# A minibinder on the surface of an oyster lectin

The starting design was an 84-residue minibinder, modelled with its second helix lying across the target and its strands and third helix touching on either side. The target was C-type lectin lectoxin-Lio2-like isoform X1 from Saccostrea cucullata, or possibly one domain of it.

Target sequence: MYAKLQRLYFFFGTLIGIRICSEENYCPPNWKGFNGDCYNFLSDLHMNWQHARDYCRHRGSKLVEIESALEDKFIIQNVVAFNFTNNCFWLGGSNDEGRRNWSWVTSQKPFEYTNWGPGEPNHYLPNENCLNLLNDPLYHYVYYWNDQYCTRSCHLICEQPGNIEGSLVG

Starting binder: MKSIFELLKEIAGKFKVKESPSGEEEYYVGNLKISEDQFFLLKLFVKARMRFKDDPEGFEKLLEKVDKSILEEVRRLAEEVLKN

Modelled complex:
């Protein structure tokens, strides 16, 4: 918000002036907001998938779960391009080892929206049961969804609900 | 001298992750212990090669857009795997 509200008190009922003074960022410092949720792009950390999931959980959040094209676009626009050694971010998806049934591990929902990279997921290599965003030098460093060994070290993205209780009254 | 396309085919079935006695992950392609970054670099190129199994010209066009230093490392690693 560049400037304070120039609107008179009456338009939004008796509390508009109070609402404008209370229009706060709904995310913690250094988190990015989208559609009422908050995202922390932890590009300074590398860890395996299970450690990444535990890291987010211990902080009251979850490894990011991407359920729409708009959310996916937001996430991809906010990951930083890296050289090959820092080219992946863990997401909160995994598959049933024997069935290739991908689902979000926190919401326990099967995948409906997806943005798999070219030819992904595939069956050429076994044991790729975890979901990441991969910055692929073969495709001009564009991030896409990729199945990966859960032991690989990647950056991570934590997601949590925004603080909306005080900002939306009225 | 074999193309990267053929080298990648020869190593495709050789990827292994082992747990050391201390519980650390160790990465092998064939008998060669390599770094995690090298392992996943090779794996990425093997996956791409397999997508292009019936289109080697398309794979070569893809490689033309890849940084030369990355291609040199992929070739060096694949050749080293096949020596051991």
């Amino acid at each position: 918000m560049y400037a304070k509200l120039q609107r008179l008190y009456f338009f939004f009922g008796t509390l508009i002036g109070i609402r404008i003074c209370s229009e706060e960022n709904y995310c913690p410092p250094n988190w990015k907001g989208f559609n009422g949720d908050c995202y922390n792009f932890l590009s300074d950390l590398h860890m395996n998938w299970q450690h990444a999931r535990d890291y987010c959980r211990h902080r009251g959040s979850k490894l990011v779960e991407i359920e729409s094209a708009l959310e996916d676009k937001f996430i991809i626009q906010n990951v930083v391009a890296f050289n090959f050694t820092n080219n992946c971010f863990w997401l909160g998806g995994s598959n049933d080892e024997g069935r290739r049934n991908w689902s979000w591990v926190t919401s326990q929902k099967p995948f409906e929206y997806t943005n798999w990279g070219p030819g992904e997921p595939n069956h050429y290599l076994p044991n790729e049961n975890c979901l990441n965003l991969l910055n692929d030098p073969l495709y001009h460093y564009v991030y896409y969804w990729n199945d990966q060994y859960c032991t690989r070290s990647c950056h991570l993205i934590c997601e949590q609900p925004g603080n909306i209780e005080g900002s939306l009254v009225g | 001298m074999k193309s990267i396309f053929e080298l990648l085919k020869e190593i495709a079935g050789k990827f292994k992750v082992k747990e050391s006695p201390s519980g650390e992950e160790e990465y092998y392609v064939g008998n060669l212990k390599i770094s995690e970054d090298q392992f996943f670099l090779l794996k990425l190129f093997v996956k791409a090669r397999m997508r292009f199994k019936d289109d080697p010209e398309g794979f070569e066009k893809l490689l033309e857009k890849v940084d030369k230093s990355i291609l040199e490392e992929v070739r060096r690693l694949a050749e080293e795997v096949l020596k051991n």

All structures and binding changes here came from computational prediction, and none was measured. Each design was made by mutating the working design, the best binder so far, and was compared with it.

## Helix 2 and target Y149

Mutating F to R at position 40 made the binder a far poorer predicted partner for the target. In helix 2, F40 had rested against target Q148, Y149 and R152. The variant could not be placed reliably, but arginine would bring a positive charge close to target R152.

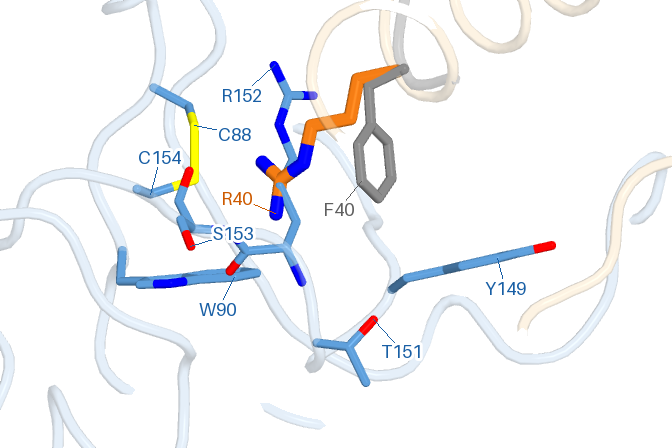
F to R at position 40, overlaid on the earlier pose near target Y149 and R152, with the old side chain gray, the new one orange and target residues blue. Only one of the repeated predictions is pictured each time, with dashes for its possible hydrogen bonds; the discussion ignores those that don't recur across predictions.

Introducing F to V at position 40 sharply decreased predicted affinity, leaving the binding geometry uncertain. Valine is hydrophobic but short, and probably could not cover the same surface.

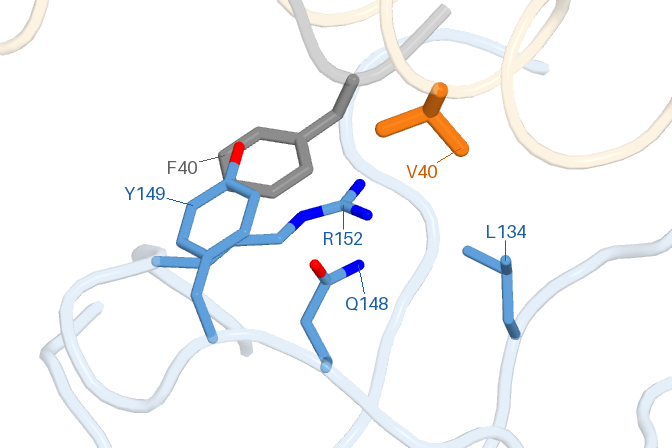
F to V at position 40, with target L134, Q148, Y149 and R152.

## The flanks of the interface

With M to H at position 50 and K to L at position 65, predicted binding trailed far behind the working design. M50 in helix 2 had touched target Y124, and K65 in helix 3 had touched target H140. No dependable complex emerged, and neither mutation could be blamed alone.

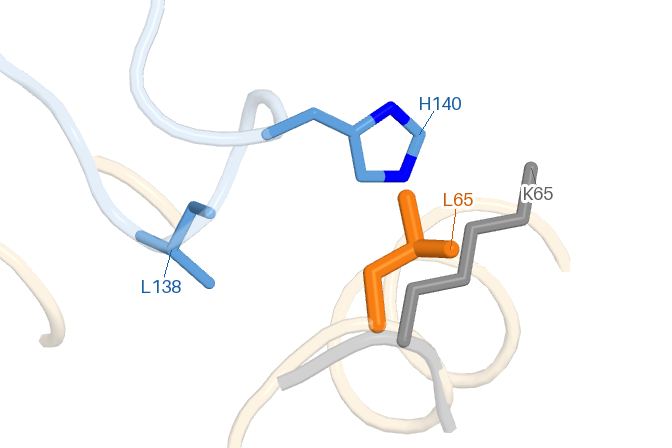
K to L at position 65, overlaid on the earlier pose near target L138 and H140.

Combining L to V at position 62 with K to E at position 65 gave a much poorer predicted binder, with no settled placement. One mutation shortened a side chain that met target L138, and the other reversed a charge beside target H140. Their effects could not be separated.

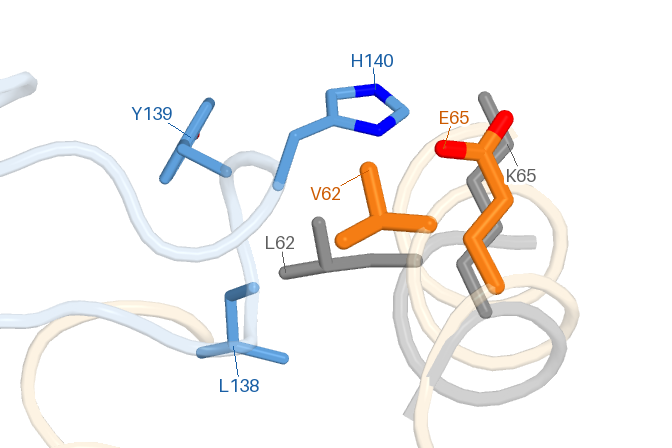
L to V at position 62 and K to E at position 65, with target L138, Y139 and H140.

Introducing Y to R at position 27 greatly lowered computed affinity. From strand 2, Y27 had hydrogen-bonded to target T151, including its backbone. The variant's contacts were unresolved, but flexible arginine may have been unable to replace a hydroxyl held on a rigid ring.

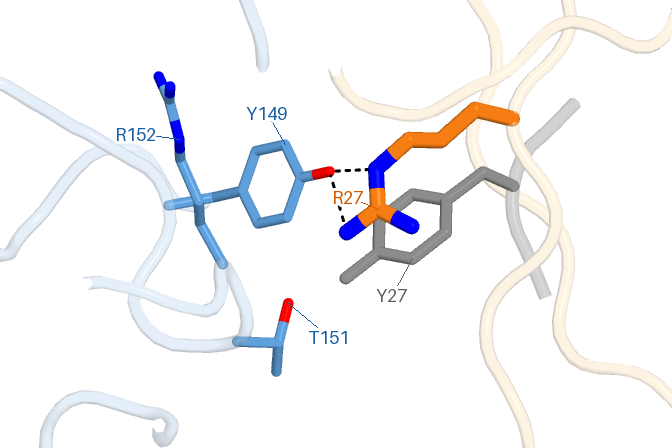
Y to R at position 27, with target Y149, T151 and R152.

## The central helix and neighbouring helix 3

With L to Q at position 44, predicted binding surpassed that of the working design. Leucine had lain against target D136 and P137. Glutamine kept those contacts, reached target L134 and hydrogen-bonded to D136, so its amide probably suited a carboxylate that leucine could only cover. This became the working design.

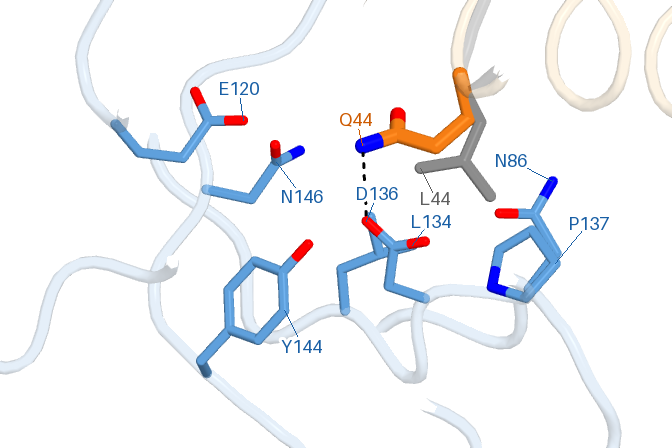
L to Q at position 44, with target L134, D136 and P137.

Mutating F to T at position 40 produced a far weaker modelled binder whose position was uncertain. Small, branched threonine presumably left much of the ring's space beside target Y149 empty.

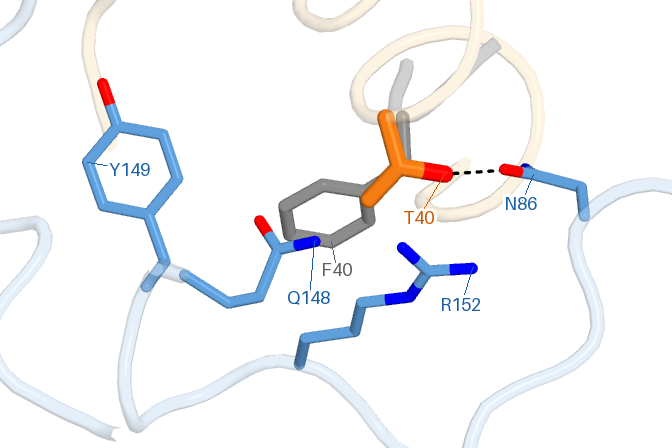
F to T at position 40, with target Q148, Y149 and R152.

Introducing L to M at position 63 left predicted affinity essentially unchanged. Both side chains only grazed target L138 from helix 3, so little appeared to be at stake. The working design kept leucine.

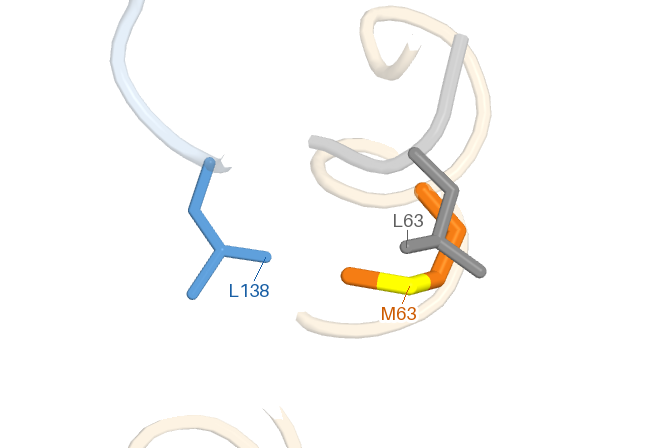
L to M at position 63, with target L138.

With F to E at position 40, predicted binding trailed the working design. Glutamate formed a salt bridge with target R152 and hydrogen bonds to target Q148 and Y149, and binder E36 also bonded to Y149. However, binder V17 and F39 lost contact with Y149, and binder Q44 lost its hydrogen bond to target D136. The new polar contacts apparently did not repay the disruption around them.

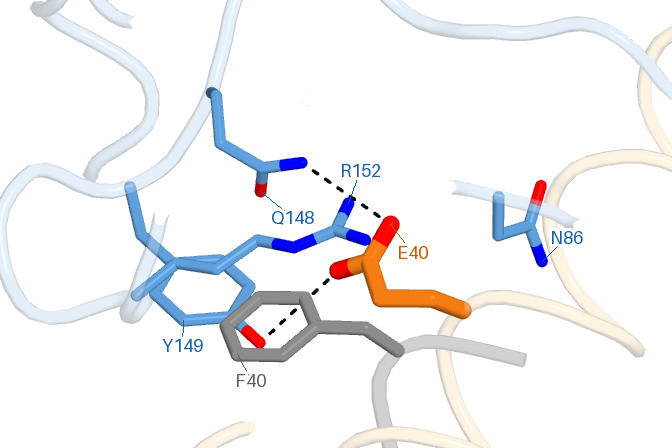
F to E at position 40, with target Q148, Y149 and R152.

Mutating F to L at position 40 made a much poorer predicted binder, with no trustworthy geometry. Since even a sizeable aliphatic group fell short, the site seemed to need phenylalanine's broad, flat ring.

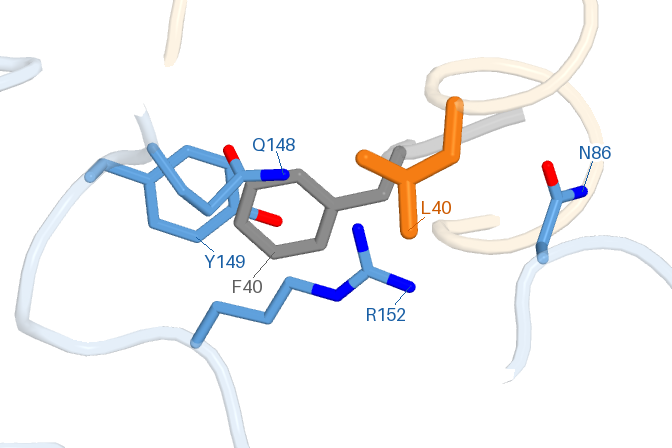
F to L at position 40, with target Q148, Y149 and R152.

## The target loops around P118 and L138

Introducing Q to F at position 44 decreased predicted affinity. The ring touched target L134, D136, P137 and L138 but gave up the hydrogen bond to D136, while binder F45 lost contact with L138. As with the original leucine, a nonpolar group seemed less suited to the aspartate than an amide.

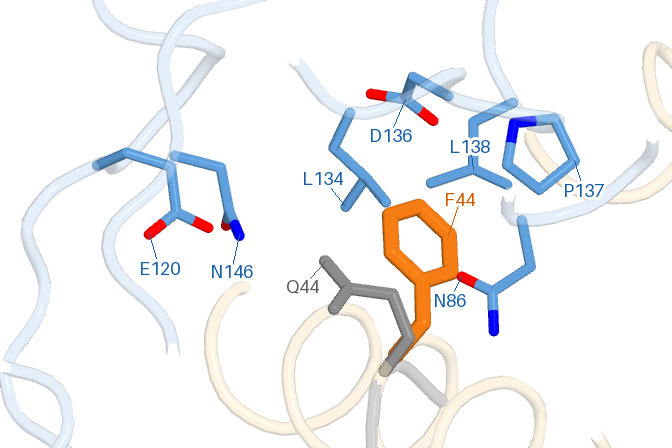
Q to F at position 44, with target L134, D136, P137 and L138.

With R to E at position 51, computed binding fell below that of the working design. R51 in helix 2 had leaned on target P118 and hydrogen-bonded to its backbone and to target Y139. The variant's placement was doubtful, but glutamate could not donate such bonds and might be repelled by nearby target E120.

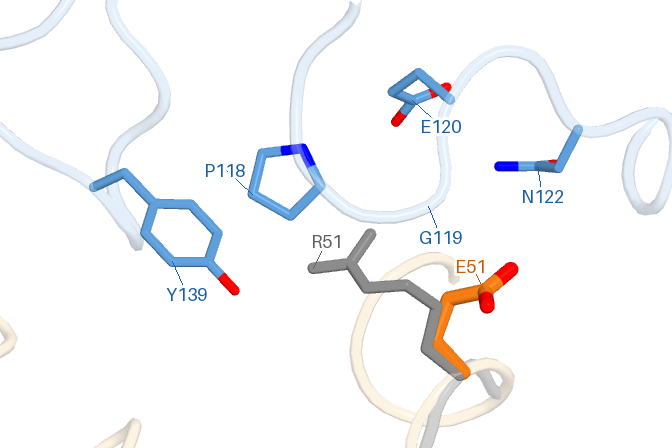
R to E at position 51, overlaid on the earlier pose near target P118, E120 and Y139.

Pairing R to Y at position 51 with L to H at position 63 made a far poorer predicted binder that could not be positioned reliably. Tyrosine lacks arginine's charge and multiple donors, while histidine put a polar ring near target L138. Either could have contributed.

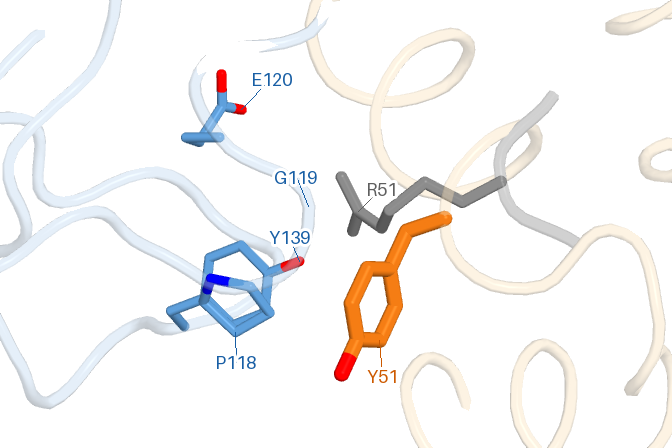
R to Y at position 51, with target P118, G119, E120 and Y139.

## Strand 2 and the length of helix 2

Introducing E to I at position 25 together with M to Q at position 50 increased predicted affinity. I25 touched target T151, as glutamate had, while Q50 had no consistent contact where methionine had met target Y124. These contacts did not explain the gain, and neither mutation was tested alone. Both entered the working design.

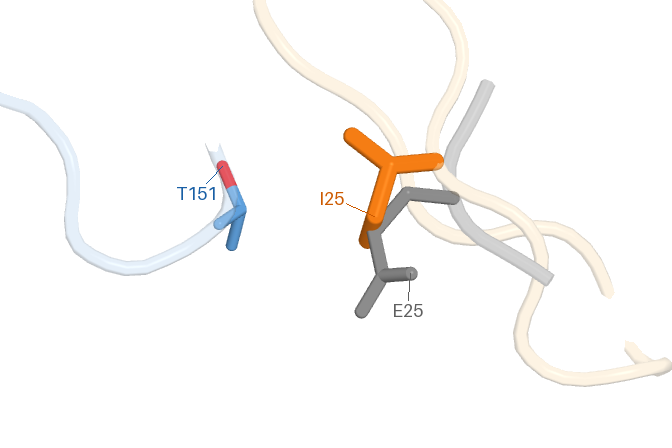
E to I at position 25, with target T151.

With E to V at position 36 and L to F at position 41, predicted binding lagged far behind, and the complex was poorly defined. E36 had touched target R152 and S153 and hydrogen-bonded to the S153 backbone, which a valine side chain cannot do. L41 had only brushed target N86 and P137, where a ring might crowd. The pair left the cause open.

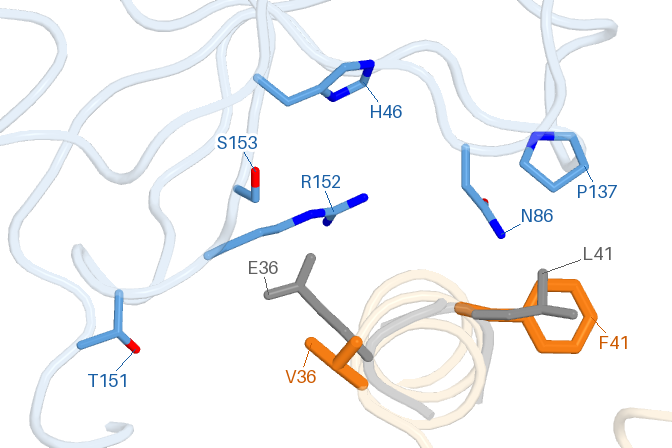
E to V at position 36 and L to F at position 41, with target N86, P137, R152 and S153.

Mutating K to I at position 43 made a far better predicted binder. Lysine had touched target L125 and formed a salt bridge with target E128. Isoleucine lost that bridge but nestled against target L125 and Y149. Binder K47 gained contact with L125 and E128, while Q44 sat less closely against target D136. A compact hydrophobe probably fitted this patch better, leaving K47 to serve the nearby acid. The mutation joined the working design.

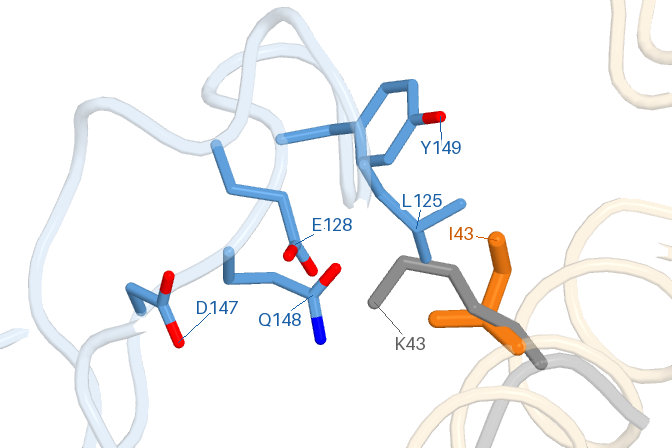
K to I at position 43, with target L125, E128 and Y149.

Introducing F to W at position 45 and D to F at position 67 reduced predicted affinity. W45 kept the contacts with target P137 and L138, and F67 met target H140, whereas the loop's aspartate had skimmed target Y141. New contacts appeared, including a salt bridge from binder R51 to target D136. Yet binder F40 lost a backbone hydrogen bond to target N86, I43 left target Y149, and K47 loosened against target E128. The added bulk may have shifted the helix, though neither mutation was isolated.

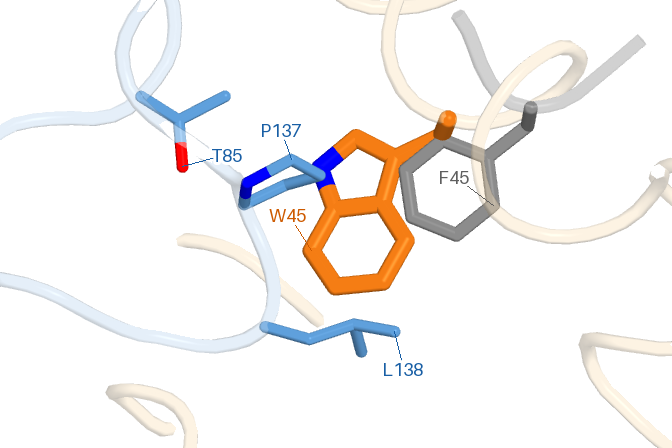
F to W at position 45, with target T85, P137 and L138.

## The assembled interface

The best design carried E to I at position 25, K to I at position 43, L to Q at position 44 and M to Q at position 50. It was predicted to bind far better than the start, with a confidently modelled interface in which binder Q50 did touch target Y124.

Final binder: MKSIFELLKEIAGKFKVKESPSGEIEYYVGNLKISEDQFFLLIQFVKARQRFKDDPEGFEKLLEKVDKSILEEVRRLAEEVLKN

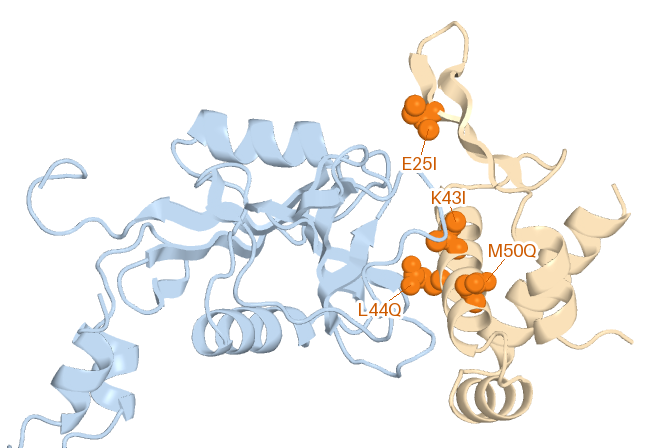
The final complex, with the target pale blue, the binder pale orange and the mutated side chains as orange spheres.

The predictions favored an interface carried by helix 2: phenylalanine at position 40 against target Q148, Y149 and R152, a compact hydrophobe at 43 against target L125 and Y149, and an amide at 44 for target D136. They also favored keeping arginine at 51 by target P118 and Y139, and tyrosine at 27 by target T151. In the final model, binder K47 paired with target E120, E128 and D147, while binder F45 and L62 covered target L138, though these roles were never tested singly.

The predictions argued against small, aliphatic or charged replacements at 40, nonpolar groups at 44, an acid at 51 and arginine at 27. A new salt bridge did not guarantee a gain when neighbouring contacts were lost.